Side-chain replacements in a nanobody modelled against a YlxR domain-containing protein

The surface covered by the nanobody lay in the C-terminal part of its target, a YlxR domain-containing protein from Chloroflexota. It comprised two helical stretches and adjoining loops, with small, aliphatic and acidic side chains. All structures and binding outcomes here were predicted from modelled interfaces, not measured.

Target sequence: MAKKQGHRPKHVPQRTCIVCRQKTDKRRLTRIVRTPEQQVVVDKTGKQNGRGAYVCDQPACWQKISSQPSILNQALKTTVSSENLAEIAIQAPVTAVAEQNELGHG

Starting nanobody sequence: EVQLVESGGGLVQAGGSLRLSCAASGSIGSILAFGWYRQAPGKQRVVVASILNETTKTYSNSVKGRFTISRDNAKNTVYLQMNSLKPEDTAVYYCWLYSKDYRMYWGQGTQVTVSS

Folding the sequences together gives this model.
């Protein structure tokens, strides 16, 4: 092949996961945003106004934000209620569903 | 200790229906959410449905209109009514819950097999 393949440069926006600190393509990350109305929501479009935080699709990262509210509280400079955190946790991406079954039942 | 017990799985022909149940027992505080995921052999886990209350439910696109999640708080039980079943729905179905103490718990699963 005499000509280079992929001649356009890769301009892939990257974001850092607030849990594992890994930088990756933002399409593999879920944005959680504190809106101007002080609501904390999963930002499915990536376009909602507000202070954002990104979580990657790894199960361990979603497990941590669900079990340790301080992670989101610190990243979003707010206090996330347990009900709000439950709303966020149920929107974890399919690949982030943790297989935590050591204590769920015998 | 918290225990989750799924029931209602089995073998059914395509087009049929099954109702899954999952009862939580043990030292459980407030249960904030219930849900179901499924895993077919050799496949990754997929979320099926989740529920906070009767007005706040989520479904995956593959099951919308066919599956209905509900909960009975007096019995600490979540249900999944599965209608219009397809061979692609064949999987082990696991219930889970998320408690006010920020813990998630999962069941051991119940097999659902849909034959053509």
């Amino acid at each position: 092949m005499a000509k280079k393949q992929g001649h356009r440069p890769k301009h892939v926006p990257q974001r850092t996961c607030i849990v594992c600190r890994q930088k990756t393509d933002k399409r593999r990350l879920t944005r959680i945003v504190r809106t101007p109305e002080q609501q904390v929501v999963v930002d499915k479009t990536g376009k909602q106004n507000g202070r954002g935080a990104y979580v990657c699709d790894q199960p361990a990262c979603w497990q941590k934000i669900s079990s340790q509210p301080s992670i989101l509280n610190q990243a979003l400079k707010t206090t996330v209620s347990s009900e709000n955190l439950a709303e966020i946790a149920i929107q974890a991406p399919v690949t982030a569903v943790a297989e935590q079954n050591e204590l769920g039942h015998g | 200790e918290v225990q989750l017990v799924e029931s209602g799985g089995g073998l059914v022909q395509a087009g049929g229906s099954l109702r899954l149940s999952c009862a939580a027992s043990g030292s459980i505080g407030s249960i904030l959410a219930f849900g179901w995921y499924r895993q077919a052999p050799g496949k990754q886990r997929v979320v099926v449905a989740s529920i906070l209350n009767e007005t706040t439910k989520t479904y995956s696109n593959s099951v919308k209109g066919r599956f209905t999640i509900s909960r009975d708080n007096a019995k600490n039980t979540v249900y999944l009514q599965m209608n219009s079943l397809k061979p692609e729905d064949t999987a082990v179905y696991y219930c889970w819950l998320y408690s006010k103490d920020y813990r998630m718990y999962w069941g051991q699963g119940t097999q659902v097999t849909v034959s053509s």

Residues were numbered sequentially along each chain, not by an antibody scheme. At the start, the binder's Leu32 in CDR1, Ser50 and Leu52 in CDR2, and Trp96 in CDR3 lay along the target helix spanning Ser82 to Ile90. Its CDR3 residues Tyr98 and Tyr102 bridged that helix and the one bearing target Ser66, while framework residues met the target loop from Val94 onward. Each variant was built on the best design so far, the current lead, and compared with it.

With leucine 52 changed to valine, predicted binding to the target was better. This CDR2 side chain moved from target Glu87 and Ile90 to Glu83 and Ala86 as the binder shifted. Binder Asn53 gained a hydrogen bond to target Glu83, binder Tyr98 reached target Leu85, and binder Gln44 took over from Val47 against target Val94. The shorter side chain may have let the loops settle more favorably along the helix. The replacement was kept.

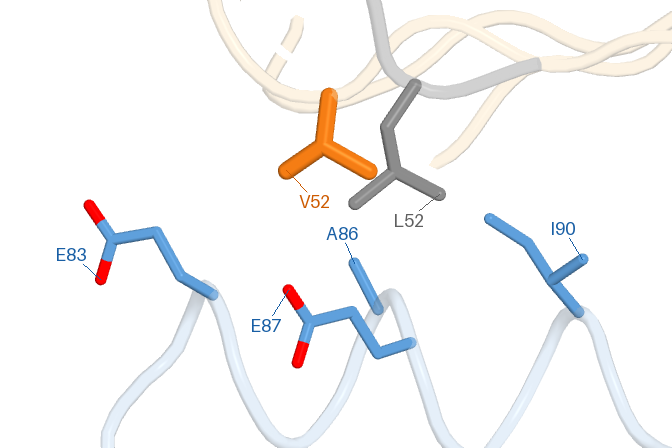
Leucine 52 to valine is shown near target Glu83, Ala86, Glu87 and Ile90, with the old side chain gray, the new one orange and target residues blue. In every panel, a dashed line is a polar contact in that particular model; the description keeps to bonds found in a majority of the models.

With serine 50 to aspartate in place, the binder was predicted to underperform the current lead. The CDR2 serine had rested against target Ile90, whereas aspartate only grazed it, and binder Tyr98 lost its packing against target Ser66. A carboxylate is costly to remove from water and probably suited this hydrophobic neighbor poorly. Serine was retained.

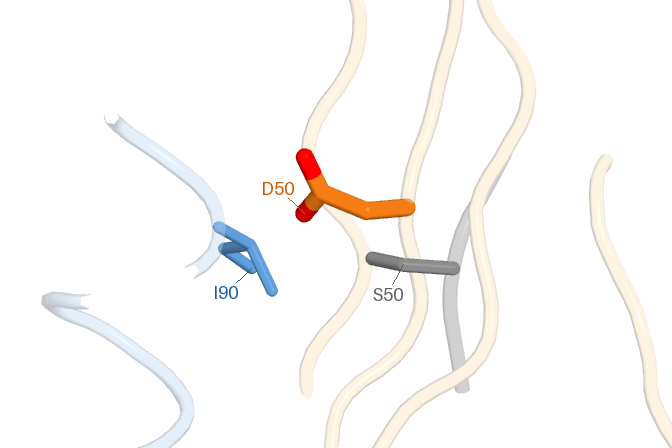
Serine 50 to aspartate is shown beside target Ile90.

For the variant combining tyrosine 98 to aspartate and tyrosine 102 to proline, computed affinity sank far below the current lead. Binder Tyr98 had hydrogen-bonded to the backbone of target Ser66 and lain against Ser66, Leu85 and Ala86, while binder Tyr102 had covered target Ser67, Pro69, Ser82 and Leu85. The variant could not be placed reliably and was dropped. Losing both rings plausibly removed the bridge between the helices, although the two effects could not be separated.

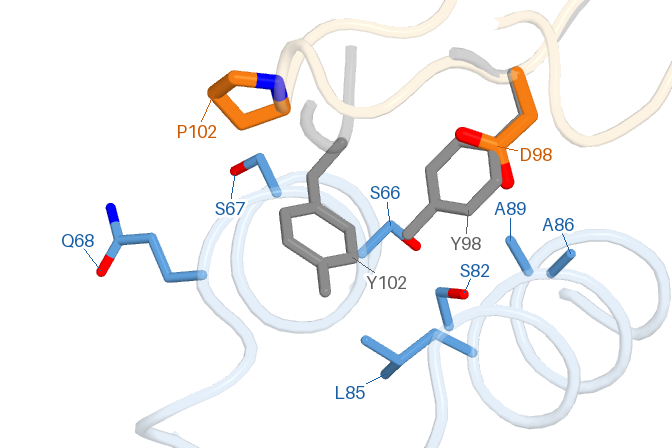
Tyrosine 98 to aspartate and tyrosine 102 to proline are overlaid on the earlier pose, near target Ser66, Ser67, Ser82, Leu85 and Ala86.

Set against the current lead, the variant with leucine 32 to valine and tyrosine 102 to tryptophan was predicted to bind more tightly. In CDR1, valine kept target Ser82 and exchanged Ala86 for Glu83. In CDR3, tryptophan kept all of the tyrosine's partners and added target Ser81, consistent with a larger ring covering more of the same patch. Neither replacement was tested alone, and both were carried forward.

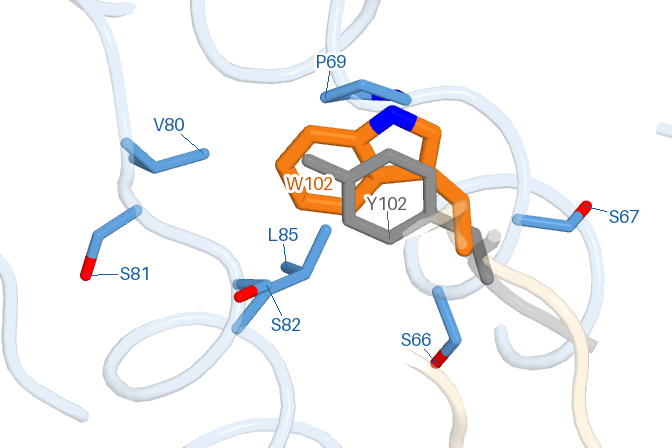
Tyrosine 102 to tryptophan is shown among target Ser67, Pro69, Ser81, Ser82 and Leu85.

For asparagine 53 to leucine, the predicted change in binding was a large decrease. The CDR2 asparagine had lain against target Glu83, and no dependable binding arrangement emerged with leucine. A purely hydrocarbon side chain was probably a poor neighbor for that carboxylate, and asparagine stayed.

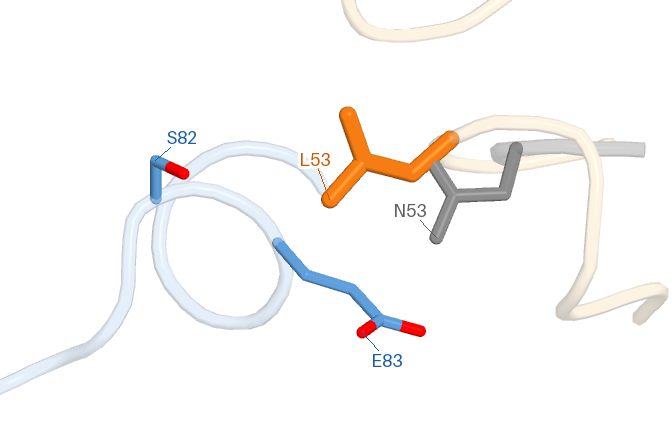
Asparagine 53 to leucine is shown beside target Ser82 and Glu83.

When serine 50 to alanine and tyrosine 98 to phenylalanine were made together, binding was expected to be far poorer. The binder's position became uncertain, and the pair was rejected. Each replacement removed a hydroxyl, one beside target Ile90 and the other from the residue that hydrogen-bonded to target Ser66. Loss of that bond was a plausible cause, but a contribution from position 50 could not be excluded.

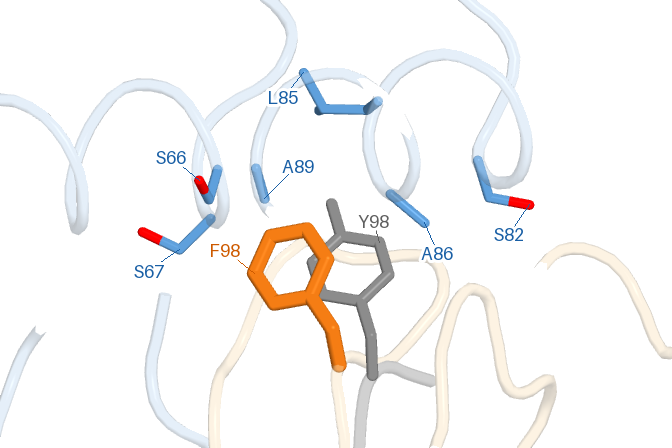
Tyrosine 98 to phenylalanine is overlaid on the earlier pose, near target Ser66, Leu85 and Ala86.

With tyrosine 98 to arginine alone, the modelled binder appeared to fall far short of the current lead. No credible complex formed to replace the tyrosine's contacts with target Ser66, Leu85 and Ala86. Arginine can donate hydrogen bonds, but its flexible, charged side chain probably substituted badly for a ring on this uncharged patch. Tyrosine was retained.

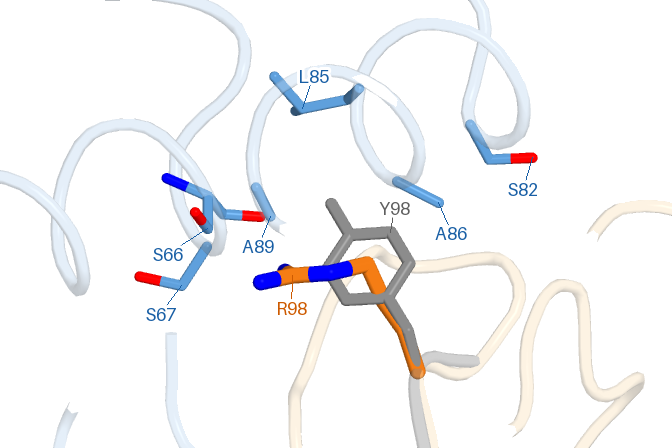
Tyrosine 98 to arginine is superimposed on the earlier pose, beside target Ser66, Leu85 and Ala86.

The alanine 33 to valine variant's predicted affinity dropped far below the current lead. This CDR1 alanine had made only marginal contact with target Ala86, yet valine left the binder without a well-defined position. The branched side chain may have crowded the helix or the binder's own loops, though the contacts did not establish this. Alanine stayed.

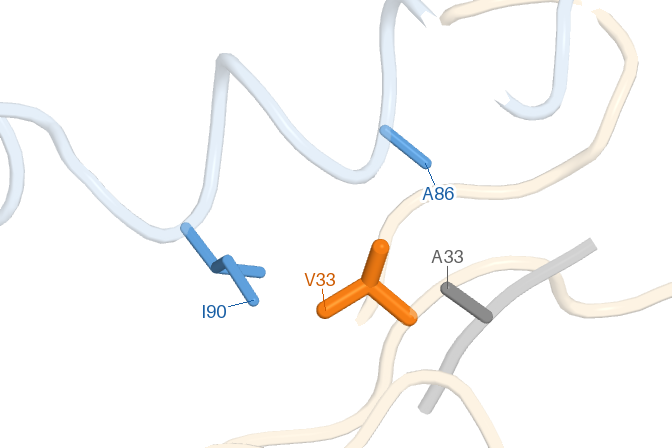
Alanine 33 to valine is shown near target Ala86 and Ile90.

Compared with the current lead, the arginine 103 to valine variant was predicted to bind much more weakly. Neither residue at this CDR3 position touched the target consistently, but the adjacent binder Met104 lost its contacts with target Gln63 and Ser66. The effect was therefore probably indirect, perhaps through the shape of the loop. Arginine was retained.

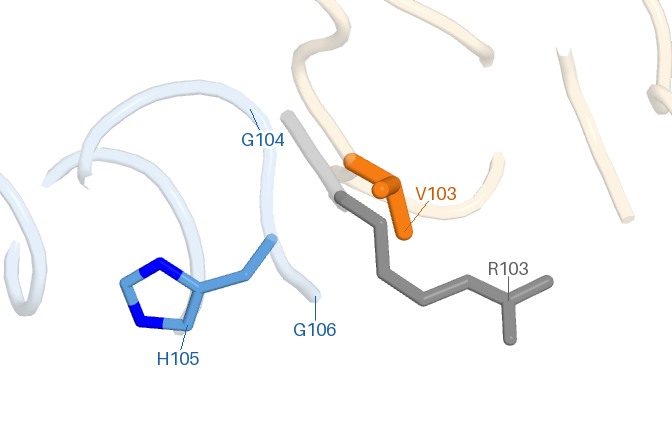
Arginine 103 to valine is shown with target Gly104, His105 and Gly106.

For serine 50 to valine, the computed effect on binding was a large decrease. Valine still lay against target Ile90, but binder Gln44 lost target Val94 and binder Trp102 lost target Ser81. Although valine matched isoleucine chemically, its bulk may have disturbed the seating of the wider interface. The replacement was discarded.

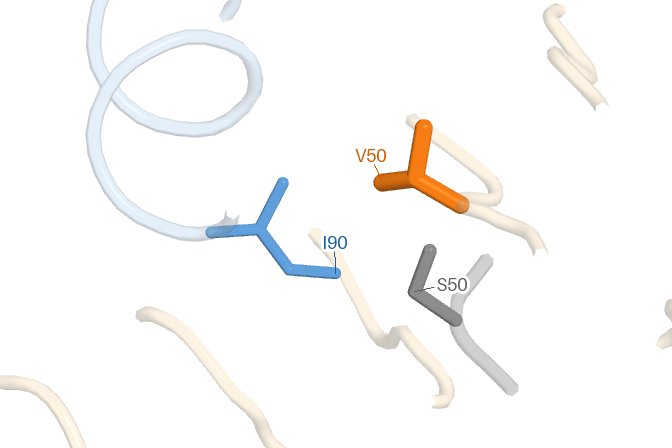
Serine 50 to valine is shown next to target Ile90.

When tryptophan 96 was changed to glutamate, predicted binding was far poorer. The tryptophan, at the base of CDR3, had pressed against target Ile90, and the variant found no reliable placement. Exchanging a broad nonpolar ring for a charge presumably deprived that isoleucine of a suitable cover. The current lead was unchanged.

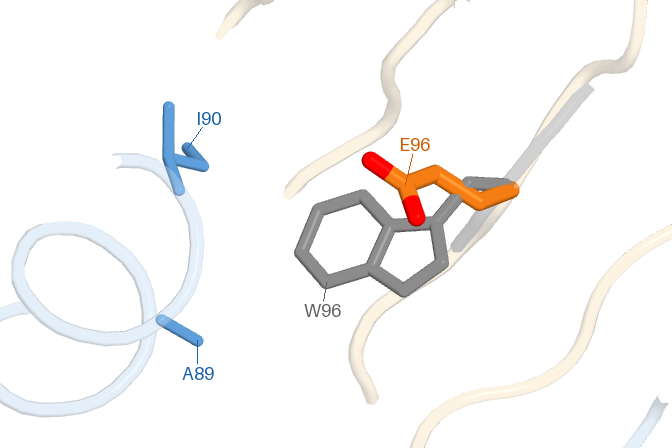
Tryptophan 96 to glutamate is overlaid on the earlier pose, near target Ala89 and Ile90.

With tyrosine 98 to asparagine and tyrosine 105 to tryptophan in place, the binder was predicted to trail the current lead by a wide margin. Binder Tyr105, in CDR3, had only brushed target Leu103 and Gly104, and the new complex was too uncertain to interpret. Asparagine may have been too short to span target Ser66, Leu85 and Ala86, or tryptophan too bulky beside the target loop. Neither was kept.

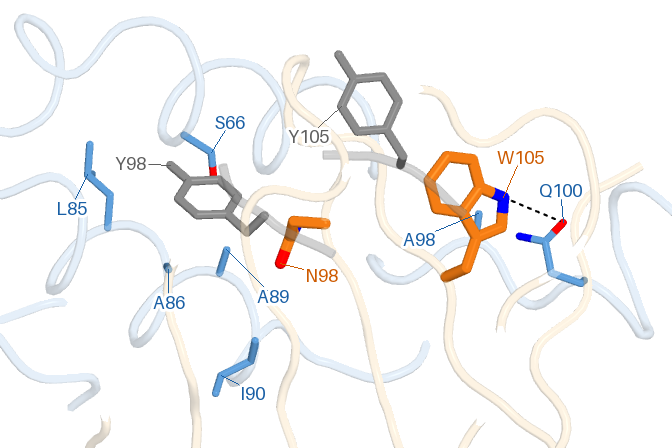
Tyrosine 98 to asparagine and tyrosine 105 to tryptophan are shown with target Ser66, Leu85, Ala86, Ala98 and Gln100.

The tryptophan 96 to isoleucine variant's expected affinity fell far below the current lead. The side chain facing target Ile90 remained hydrophobic, yet the binder again lacked a settled position. This suggested that the size or flat shape of the ring mattered as well as its nonpolar character. Tryptophan stayed.

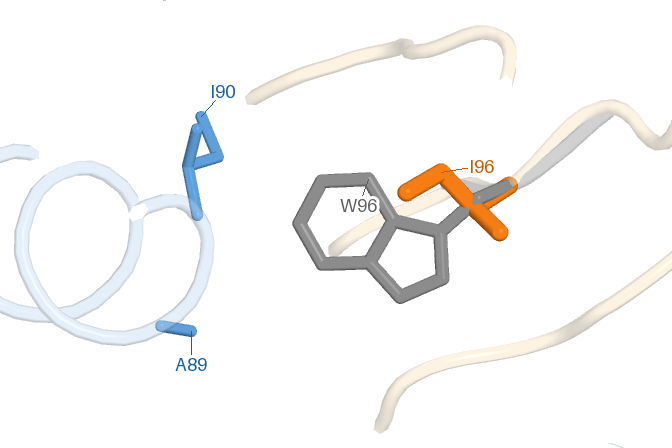
Tryptophan 96 to isoleucine is superimposed on the earlier pose, beside target Ala89 and Ile90.

Relative to the current lead, the methionine 104 to tyrosine variant was computed to bind far more weakly. The CDR3 methionine had fitted against target Gln63 and Ser66, whereas tyrosine yielded no trustworthy arrangement. A rigid ring may not have fitted where the flexible chain did, and methionine was retained.

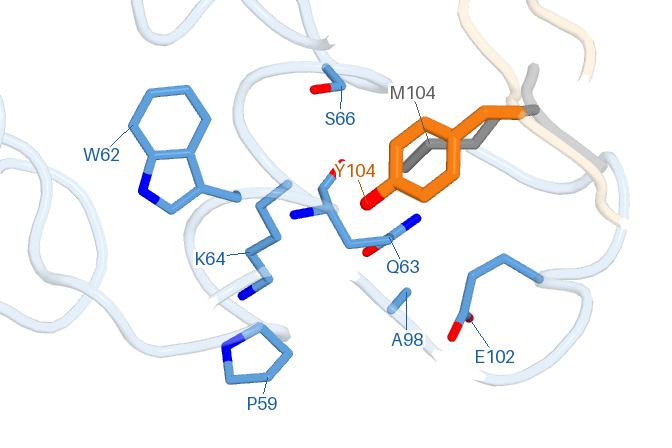
Methionine 104 to tyrosine is overlaid on the earlier pose, near target Trp62, Gln63, Ser66 and Glu102.

For serine 50 to methionine, the predicted result was a large loss of binding. The serine's contact with target Ile90 gave way to a poorly defined complex, and the variant was dropped. Together with the aspartate and valine results, this pointed to limited room at position 50.

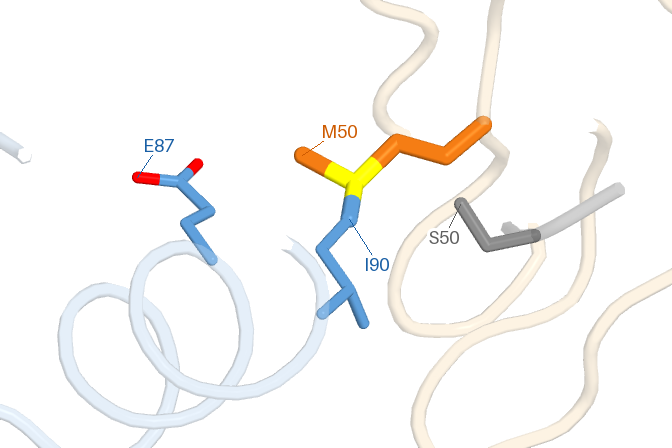
Serine 50 to methionine is shown near target Glu87 and Ile90.

When tyrosine 105 was changed to glycine, binding was expected to be better. Tyrosine had skimmed target Leu103 and Gly104, and glycine likewise only skimmed target Asn101 and Leu103. The gains lay elsewhere: binder Val2 met target Leu103 and binder Tyr98 added target Ser82, although binder Met104 left target Ser66. Removing the ring may have let the target loop lie closer to the nanobody. This variant became the current lead.

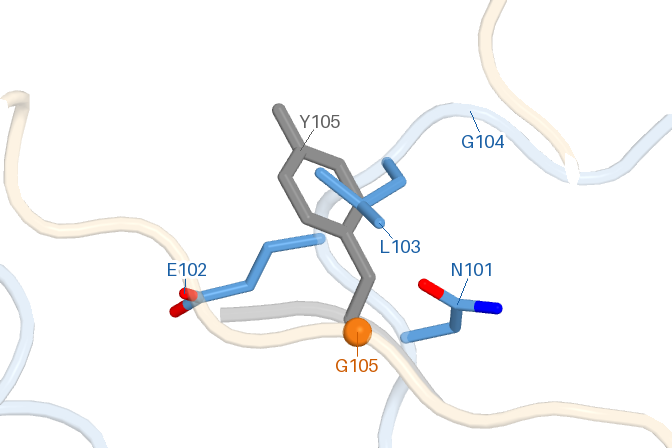
Tyrosine 105 to glycine is shown beside target Asn101, Glu102, Leu103 and Gly104.

With asparagine 53 to serine and tryptophan 96 to leucine in place, the modelled binder appeared to lag far behind the current lead. Position 53 had only slight contact with target Glu83 before and after, while leucine scarcely reached target Ile90 and Val97. The binder shifted, its Val32 moving from target Ser82 and Glu83 to Ala86 and its Tyr98 gaining target Ala89. Binder Tyr37 traded target Val97 for a hydrogen bond to the backbone of target Ile90. Loss of the ring fitted the other results at position 96, but was not isolated here. Both replacements were rejected.

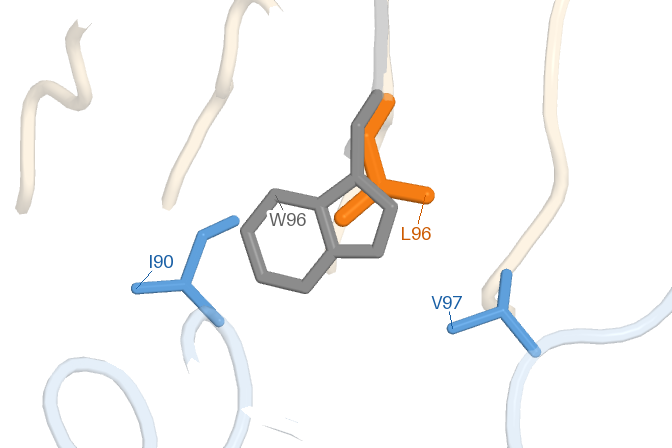
Tryptophan 96 to leucine is shown near target Ile90 and Val97, with the earlier binder overlaid on the new pose.

The methionine 104 to leucine variant's predicted affinity sank far below the current lead. In that lead, methionine lay against target Glu102 and hydrogen-bonded to it through its own backbone. Leucine instead contacted target Ser66, and the binder's Tyr37, Gln44 and Arg45 lost target Val97, Thr95 and Glu99, respectively. The branched side chain seemingly loosened the target loop from the framework, and methionine stayed.

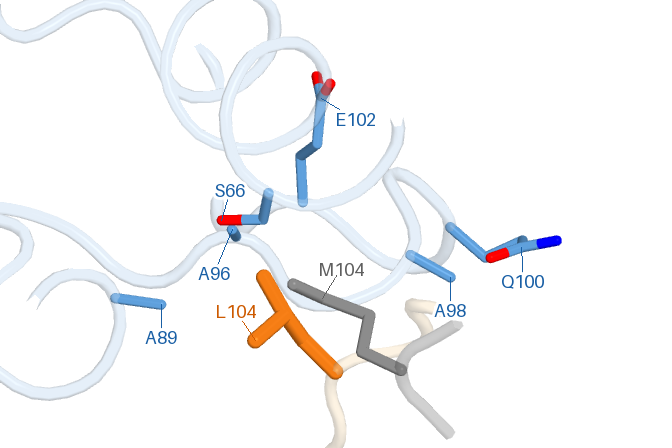
Methionine 104 to leucine is shown among target Ser66, Ala98, Gln100 and Glu102.

The best design overall carried leucine 32 to valine, leucine 52 to valine, tyrosine 102 to tryptophan and tyrosine 105 to glycine. It was predicted to bind far better than the starting nanobody, and its interface was modelled with confidence.

Final nanobody sequence: EVQLVESGGGLVQAGGSLRLSCAASGSIGSIVAFGWYRQAPGKQRVVVASIVNETTKTYSNSVKGRFTISRDNAKNTVYLQMNSLKPEDTAVYYCWLYSKDWRMGWGQGTQVTVSS

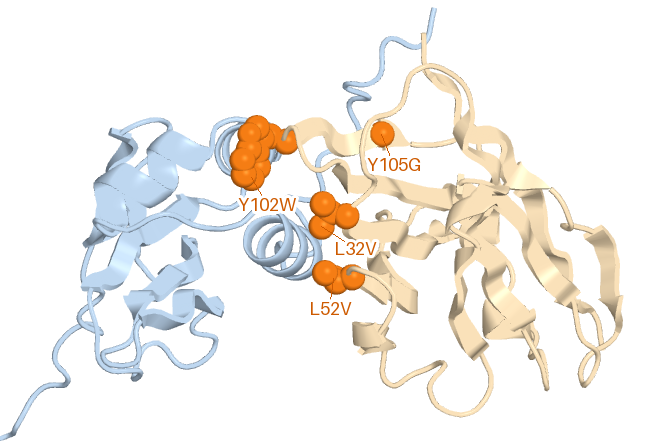
The whole final complex is shown with the target pale blue, the binder pale orange and the side chains that differ from the start as orange spheres.

Overall, the predictions favored a binder with large aromatic side chains on the target's helices: Trp96 on target Ile90, Tyr98 spanning from target Leu85 and Ala86 to a hydrogen bond with the Ser66 backbone, and Trp102 across target Ser67, Pro69, Ser81, Ser82 and Leu85. Around these they favored compact binder residues, namely Val32, Ala33, Ser50 and Val52, with polar Asn53 near target Glu83, which also formed a salt bridge with binder Lys100.

Along the target loop, the predictions favored glycine at binder position 105 and retention of Arg103 and Met104, the latter hydrogen-bonded to target Glu102. The final model also placed binder Val2, Leu97 and Arg103 against target Leu103, binder Tyr37 and Trp106 against target Val97, and binder Arg45 in a salt bridge with target Glu99, although the framework positions and Leu97 were never varied. The changes to avoid in the binder, as predicted, were replacement of Trp96 or Tyr98, added bulk at 33 or 50, negative charge facing target Ile90, leucine at 53, valine at 103, and a branched or aromatic side chain at 104.